# Editing a minibinder against an NADP-dependent oxidoreductase

The target is an NADP-dependent oxidoreductase domain-containing protein from Eubacteriales, possibly a single domain of it.

Target sequence: MTYLGENIPKLGFGLMRLPQNNGEIDIEQVKEMVDRFMAAGFTYFDTAFGYNEGKSEIAARQALVERYPRESYQLATKLPAWEANSAAEARAMFQTSLERTGAGYFDFYLLQL

Starting binder, the first baseline: DPERARKILEIVEDLVEAQLEAVKARHPNDELRVTVEVRPNGLIVRIERRAGGRTKPAAVIAADGPRFSADERIRRSQ

Folding the sequences together gives this model.
């Protein structure tokens, strides 16, 4: 299956497991990792609604979205679709992810079934 | 399960509208094109934008498994 990421370099930055300091995400280290990743020529970032109880999406805002031009990267996130009982509930989760990340829109939005 | 499939389609339709609104808000002067690919196990919606003579992806919405667009190496890149 290649059509979703066909024209994007295959290496991506996953925000599921981020470095922590005293149980909190170490945002300064995440910023460093993002900078090295971007300097190496890669642009794809992957998070999800539930990663680290929503803190991964916030970390994406702090380390990536606030610091790089929006068109210089692709941000993917995910909806736990079976947890949404209606379009309204799914829309609310989508809006929460937009608010957390500050992304304006998502390059990839995956409904986890 | 026909009822679950119907609920997913309603969610996808609404989320496509939400992403169209969001992309248009960010790129109000770009032409937008939506294409839909229906597959036996899922649905892929692509929003493309045309800016300055270039056509580029703007957003993709996929209703598919969690390993669809990510492989094990992407998760390990941290």
């Amino acid at each position: 299956m290649t059509y979703l990421g066909e024209n994007i370099p295959k290496l991506g930055f996953g925000l599921m497991r981020l470095p922590q300091n005293n149980g909190e995400i170490d945002i300064e280290q995440v910023k460093e990792m993002v900078d090295r990743f971007m300097a190496a020529g890669f642009t794809y970032f992957d998070t999800a609604f539930g990663y680290n109880e929503g803190k991964s999406e916030i970390a994406a805002r702090q380390a990536l979205v606030e610091r790089y031009p929006r068109e210089s990267y692709q941000l993917a996130t995910k909806l736990p679709a079976w947890e949404a009982n209606s379009a309204a509930e799914a829309r609310a989760m989508f809006q929460t992810s937009l608010e957390r990340t500050g992304a304006g829109y998502f390059d990839f939005y995956l409904l986890q079934l | 399960d026909p009822e679950r499939a119907r609920k997913i389609l309603e969610i996808v339709e609404d989320l496509v509208e939400a992403q169209l609104e969001a992309v248009k808000a960010r790129h109000p002067n770009d032409e937008l094109r939506v294409t839909v690919e229906v597959r036996p196990n899922g649905l892929i919606v692509r929003i493309e934008r045309r800016a300055g003579g270039r056509t580029k992806p703007a957003a993709v919405i996929a209703a598919d498994g969690p390993r669809f667009s990510a492989d094990e190496r992407i998760r390990r890149s941290q």

All structures and binding outcomes here are a model's in silico predictions for the interface, not measurements.

## Strand 3 and the two helices

The first mutant is A59I/R73V, and predicted affinity decreases. On binder strand 3, Ile59 only grazes target Phe106 and Asp107, as alanine does. On helix 2, neither Arg73 nor Val73 has a steady partner. The binder shifts, bringing its Leu15 against target Ala90 and parting its Ala18 from target Arg91. These contacts do not single out either edit.

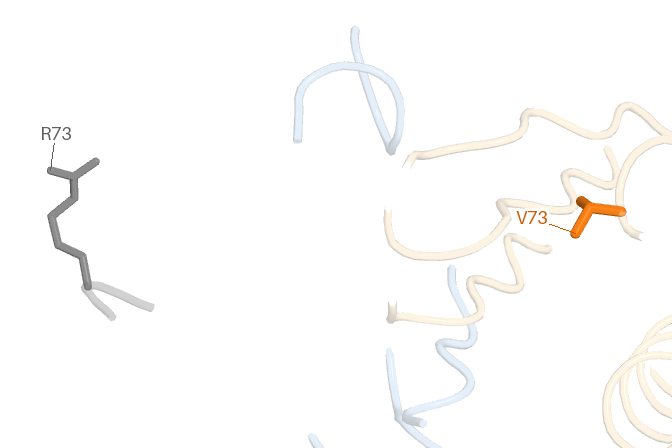
R73V, with the old binder overlaid on the new pose, the old side chain gray and the new orange; target residues, otherwise blue, are too distant to appear. Only one of the repeated predictions is pictured each time, with dashes for its possible hydrogen bonds; a bond that most other predictions lack is treated as absent in the text.

Q19L/F68Y is expected to be a weaker binder than the baseline. Binder Gln19 rests against target Phe94 and hydrogen-bonds to the backbone of target Phe106. Leucine keeps the nonpolar contact but cannot make that bond, a plausible cost. The binder's new Tyr68 adds only glancing contacts, and its hydrogen bonds from Asp14 to target Arg91 and from Arg46 to target Tyr3 also disappear.

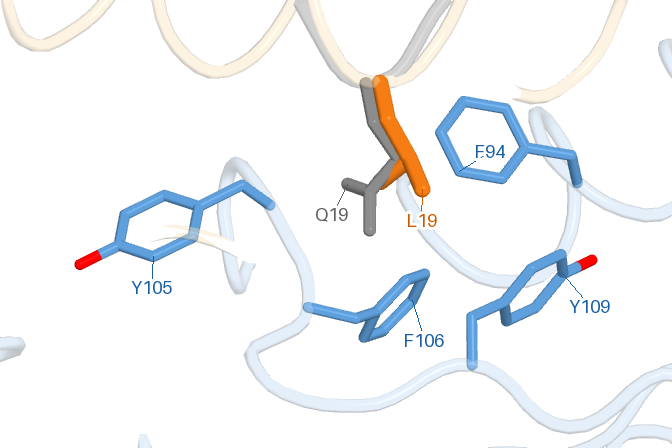
Q19L beside target Phe94, Tyr105, Phe106 and Tyr109.

With A22D/R46E/A58I, predicted affinity decreases sharply. In the baseline, binder Ala22 lies against target Tyr105, binder Arg46 bonds to the backbone of target Tyr3, and binder Ala58 skims the target loop from Tyr105 to Asp107. The mutant cannot be placed reliably. A charge against an aromatic ring, a lost hydrogen-bond donor and extra bulk could each contribute.

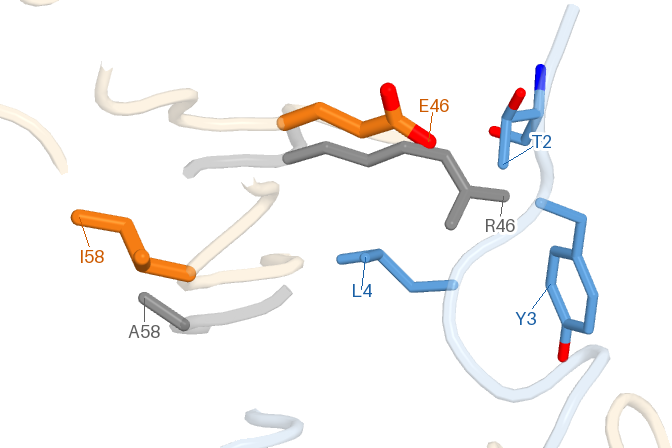
R46E and A58I, with target Thr2, Tyr3 and Leu4.

L15R/R26E/A58G is expected to be a far weaker binder, and it yields no trustworthy pose. Binder Leu15 normally sits among target Phe94, Tyr109 and Leu111, where burying an arginine is probably costly. However, R26E also reverses a charge beside target Arg70 and Tyr105, and glycine may loosen strand 3, so the cause is not isolated.

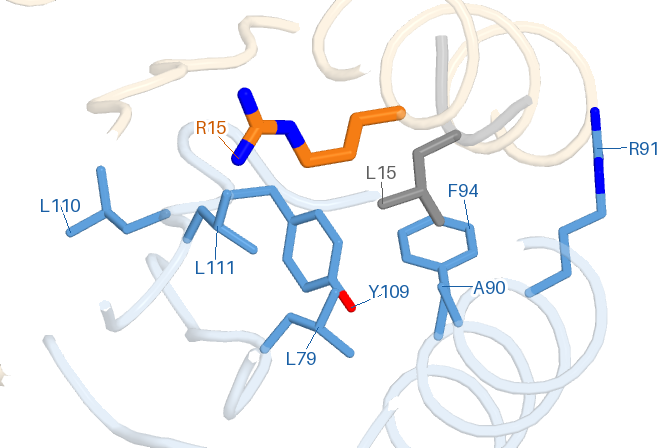
L15R amid target residues including Leu79, Ala90, Phe94, Tyr109 and Leu111.

R73F leaves predicted affinity about the same. Where binder Arg73 has no lasting contact, the ring reaches target Phe108. The pose shifts and binder Ala70 meets target Tyr44, while binder Ile44 and Arg46 let go of target Leu4 and Tyr3. The gains and losses may cancel, and the baseline stands.

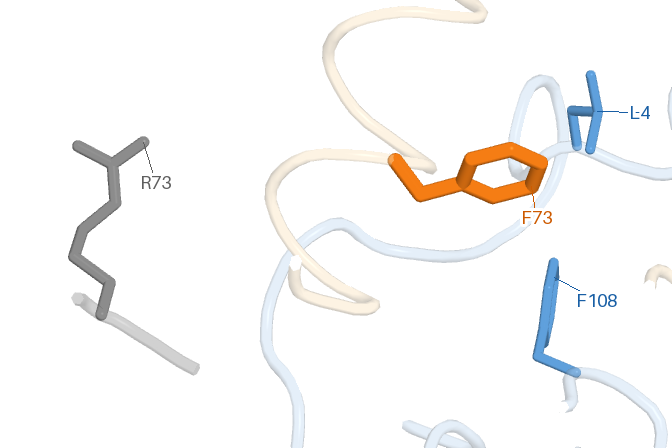
R73F with target Leu4 and Phe108, the old binder overlaid on the new pose.

With I61V, predicted affinity increases, and this mutant becomes the baseline. Both side chains only brush target Tyr109 and Leu111, and the bond from binder Arg46 to target Tyr3 is lost, so the contacts do not explain the gain. One possibility is that the smaller valine fits better between binder Val60 and Ala62, which pair with the target's backbone.

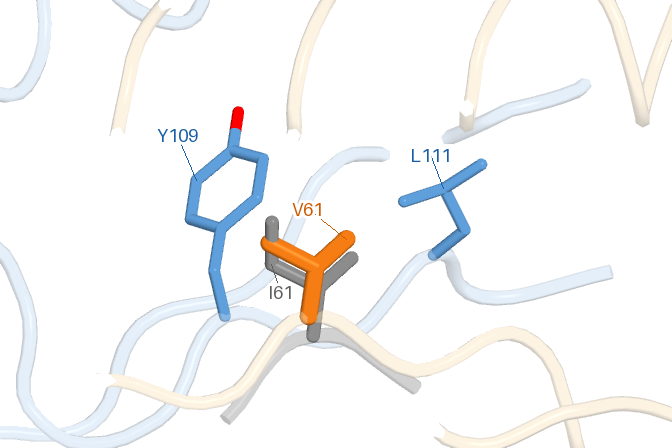
I61V next to target Tyr109 and Leu111.

## The start of helix 1 and the end of helix 2

K7R/S77R makes no appreciable difference to predicted affinity and is not kept. Binder Arg7 settles against target Asn85, which lysine only skims. At the binder's other end, Arg77 loses serine's faint contacts with target Gly12, Phe13, Gly14 and Phe37, and binder Phe68 leaves target Leu4. These peripheral exchanges seem to count for little.

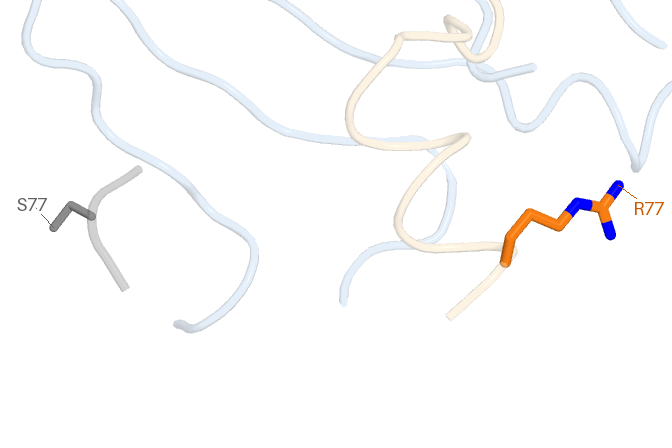
S77R, with the old binder overlaid on the new pose and no target residue near enough to draw.

Predicted affinity decreases for K7P/I44V/S77F. Binder Phe77 finds nonpolar partners in target Leu11 and Phe37, but Pro7 loses the light touch on target Asn85, and the shortened Val44 no longer reaches target Leu4. Proline lacks a backbone NH and may also disturb helix 1, whose Asp14 loses its backbone hydrogen bond to target Arg91.

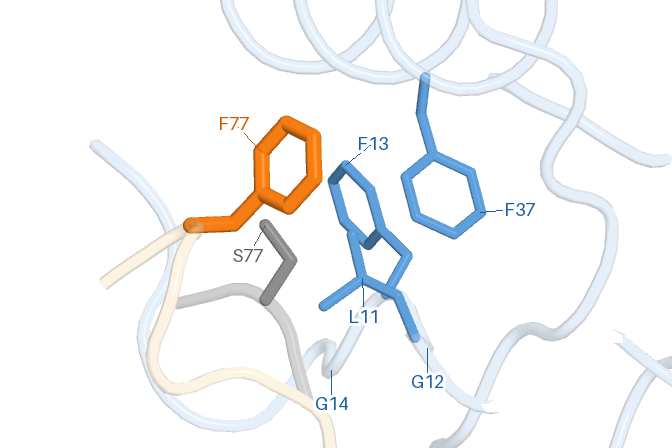
S77F with target Leu11, Gly12, Phe13, Gly14 and Phe37.

## Strand 3 beside the target's Tyr105 loop

A59Y/R76T is expected to be a much weaker binder. In the baseline, binder Ala59 lightly meets target Phe106 and Asp107, and binder Arg76 skims target Leu11, Gly12 and Gly14. No reliable complex emerges for the mutant. Tyrosine may crowd the strand pairing, which would fit the A59I result, though neither edit at position 59 is tested alone.

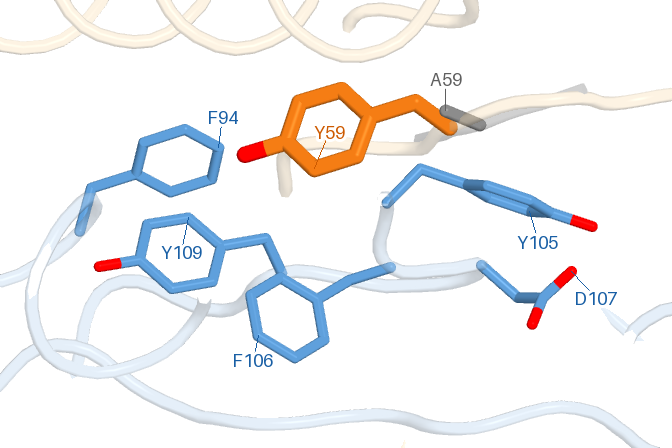
A59Y with target Phe94, Tyr105, Phe106, Asp107 and Tyr109.

A58F on its own decreases predicted affinity. The ring lies against target Tyr105 and Asp107, which alanine hardly reaches, and nearby contacts appear, including a salt bridge from binder Lys56 to target Glu71. Yet binder Leu15, Glu37 and Val60 lose target Leu111, Met1 and Leu4, respectively. Bulk here seems to buy local contact at the expense of fit elsewhere.

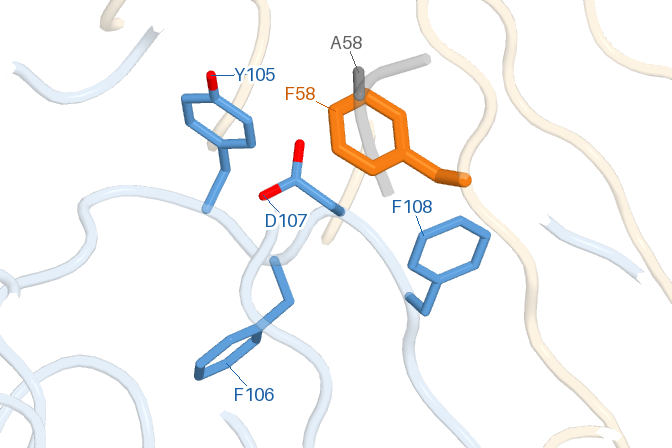
A58F along target Tyr105 to Phe108, the old binder overlaid on the new pose.

## The helices and neighbouring loops

D14A/R73E is expected to be a stronger binder, and both edits join I61V in the baseline. Binder Ala14 gives up aspartate's salt bridge to target Arg91, while position 73 moves from target Tyr3 to Leu4. In the shifted pose, binder Ala63 meets target Leu113, and binder Asp64 makes backbone hydrogen bonds with target Leu111 and Leu113. Longer strand pairing may outweigh the lost salt bridge, but neither edit can be credited alone.

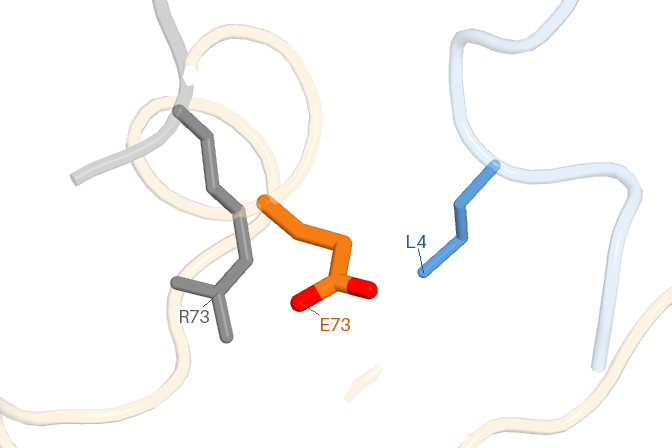
R73E near target Leu4, the old binder overlaid on the new pose.

For K7R/V12F/H27F, predicted affinity increases, and all three edits are carried forward. Binder Phe12 presses against target Leu111, and binder Phe27 against target Glu71 and Tyr105, where valine and histidine make only marginal contact. Binder Arg7 loosens the contact with target Asn85. Elsewhere, contacts form with target Ala84 and Arg91, while some with target Leu4 lapse. The rings plausibly help by covering more nonpolar surface, although neither is tested separately.

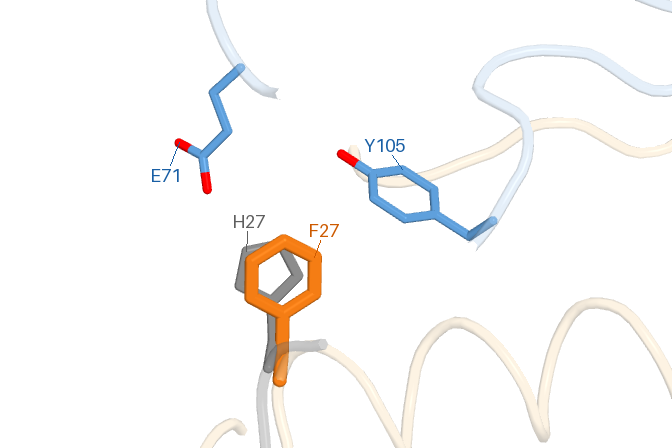
H27F beside target Glu71 and Tyr105.

E17S/R26A is expected to bind about as well as this baseline, which stays in place. Binder position 17 remains at the fringe of target Arg91, Ala26 still contacts target Tyr105, and binder Arg75 picks up target Lys10. Neither of the long, charged side chains replaced appears essential here.

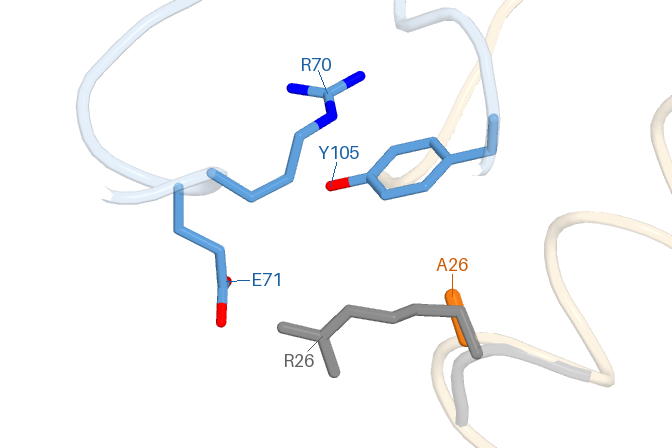
R26A with target Arg70, Glu71 and Tyr105.

Predicted affinity holds roughly steady with A18L/N41R, which is not adopted. Binder Leu18 touches target Arg91 and Phe94 just as alanine does, and binder position 41 stays at the edge of target Leu113. Binder Gln19 gains target Tyr109, but binder Glu21 loses its salt bridge to target Arg91, suggesting an even trade.

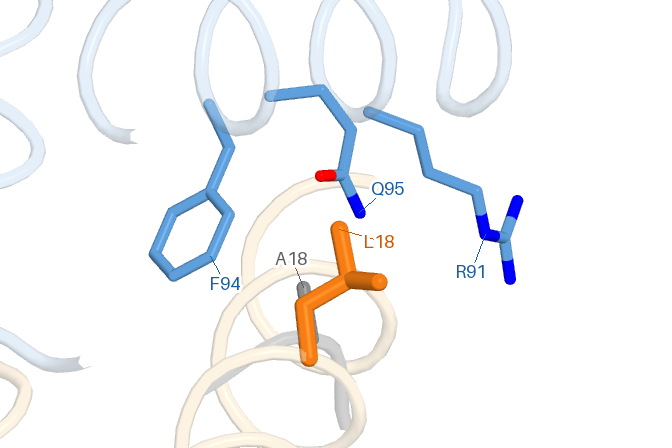
A18L beside target Arg91, Phe94 and Gln95.

## Helix 1 beside target Ala84 to Ala90, and outlying positions

I11M leaves predicted affinity essentially unchanged. Binder Met11 keeps isoleucine's contacts with target Ala84, Ser86 and Ala90, though both it and binder Ala63 lose target Leu111. A flexible nonpolar side chain seems an adequate substitute, and the baseline keeps Ile11.

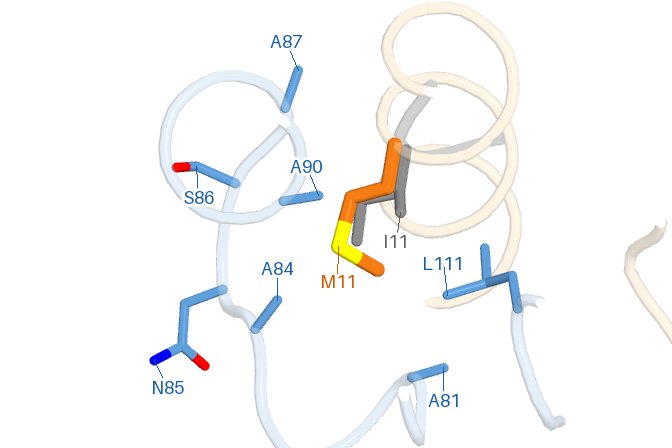
I11M among target residues including Ala84, Ser86, Ala90 and Leu111.

I8Y/I74V is expected to be neither a stronger nor a weaker binder. Binder Tyr8 retains target Leu113 and extends to target Ala81 and Trp82. Meanwhile, trimming binder Ile74 to valine removes steady contact with target Tyr44, Gln74 and Phe108. A gain on one helix may offset a loss on the other, and neither edit is kept.

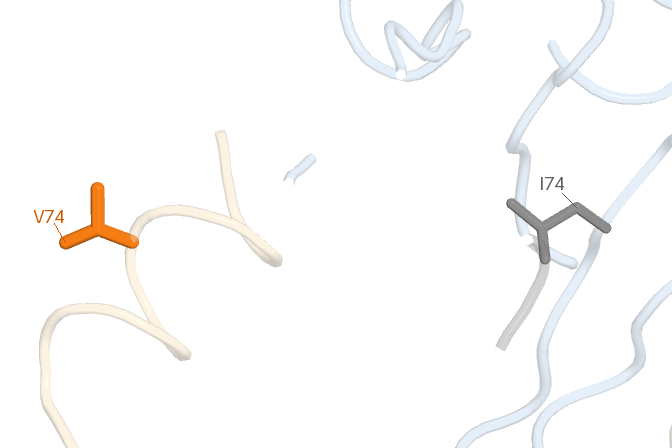
I74V, with the old binder overlaid on the new pose and no target residue within drawing range.

With I11T/L15F, predicted affinity decreases. Binder Phe15 has the same target partners as leucine: Leu79, Ala90, Phe94, Tyr109 and Leu111. The smaller, more polar Thr11 loses target Leu111. Binder Ala18, Phe68 and Ala70 also lose contacts, despite gains elsewhere at target Leu4 and Tyr109. Crowding by the ring, reduced hydrophobicity at position 11, or both could be responsible.

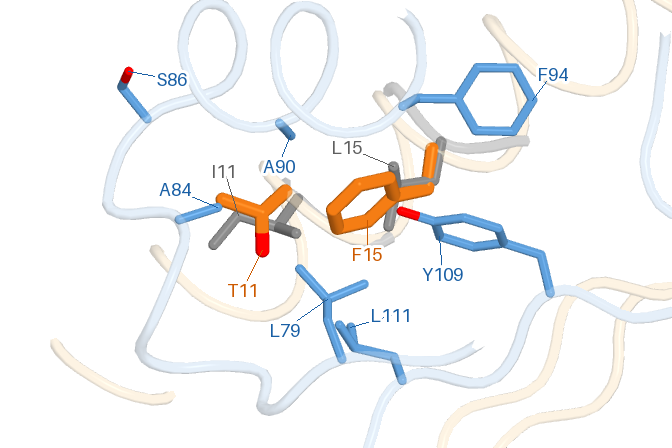
L15F and I11T with target Leu79, Ala84, Ser86, Ala90, Phe94, Tyr109 and Leu111.

I11M/K56R/P57L has about the same predicted affinity as the baseline. Binder Met11 again holds target Ala84, Ser86 and Ala90 without Leu111. Binder positions 56 and 57 have no persistent target partner before or after, which probably explains why the outcome matches I11M alone.

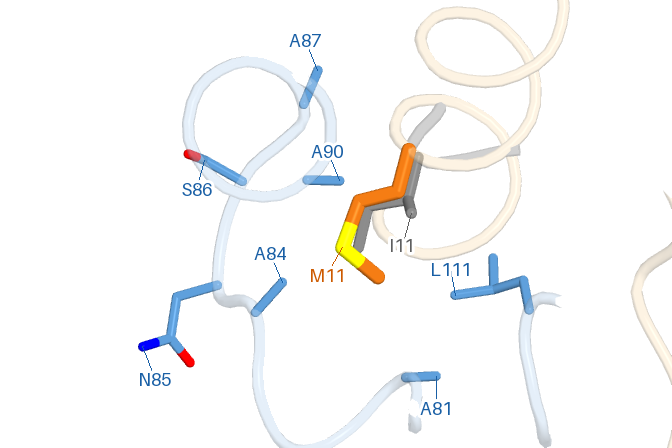
I11M in the triple mutant, with target residues including Ala84, Ser86, Ala90 and Leu111.

## The whole interface

The best design overall carries K7R/V12F/D14A/H27F/I61V/R73E. Its interface is modelled with confidence, and it is expected to be a far stronger binder than the start.

Final sequence: DPERARRILEIFEALVEAQLEAVKARFPNDELRVTVEVRPNGLIVRIERRAGGRTKPAAVVAADGPRFSADEEIRRSQ

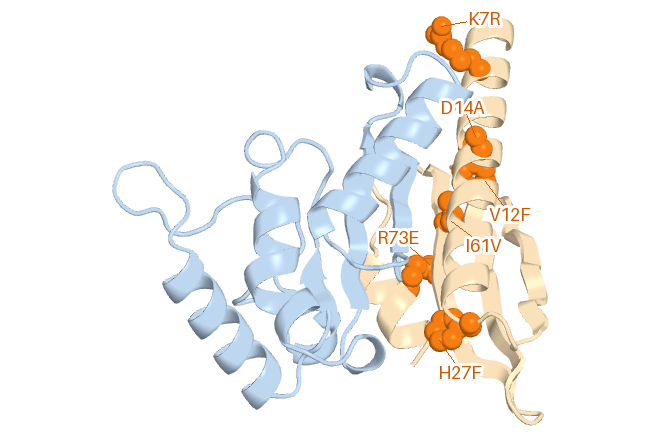
The final complex, with the target pale blue, the binder pale orange and side chains that differ from the start as orange spheres.

The predictions favor a binder that pairs a strand with the target's backbone and covers the adjacent nonpolar surface with a helix. Binder Val60, Ala62 and Asp64 supply backbone hydrogen bonds to target Asp107, Tyr109, Leu111 and Leu113. Modest side chains suit this strand: alanine at 58 and 59, and valine over isoleucine at 61.

On binder helix 1, they favor isoleucine or methionine at 11 and leucine at 15, facing the target patch around Ala90, Phe94 and Leu111. Binder Gln19 adds a hydrogen bond to the backbone of target Phe106. Binder Phe12 covers target Leu111, while Ala22, Val23 and Phe27 surround target Tyr105, though the two phenylalanines are supported only as part of a combined mutant. Binder Phe68, Ala70, Glu73 and Ile74 cover the target surface around Tyr44, Phe108 and Leu110.

The clearest thing to avoid is a bulky ring at binder position 58. Combined mutants also caution against bulk at 59, charge at 15 or 22, proline in helix 1, loss of the Gln19 amide, and Thr11 together with Phe15. The salt bridge from position 14 appears dispensable, and extra side-chain contacts alone do not reliably increase predicted affinity.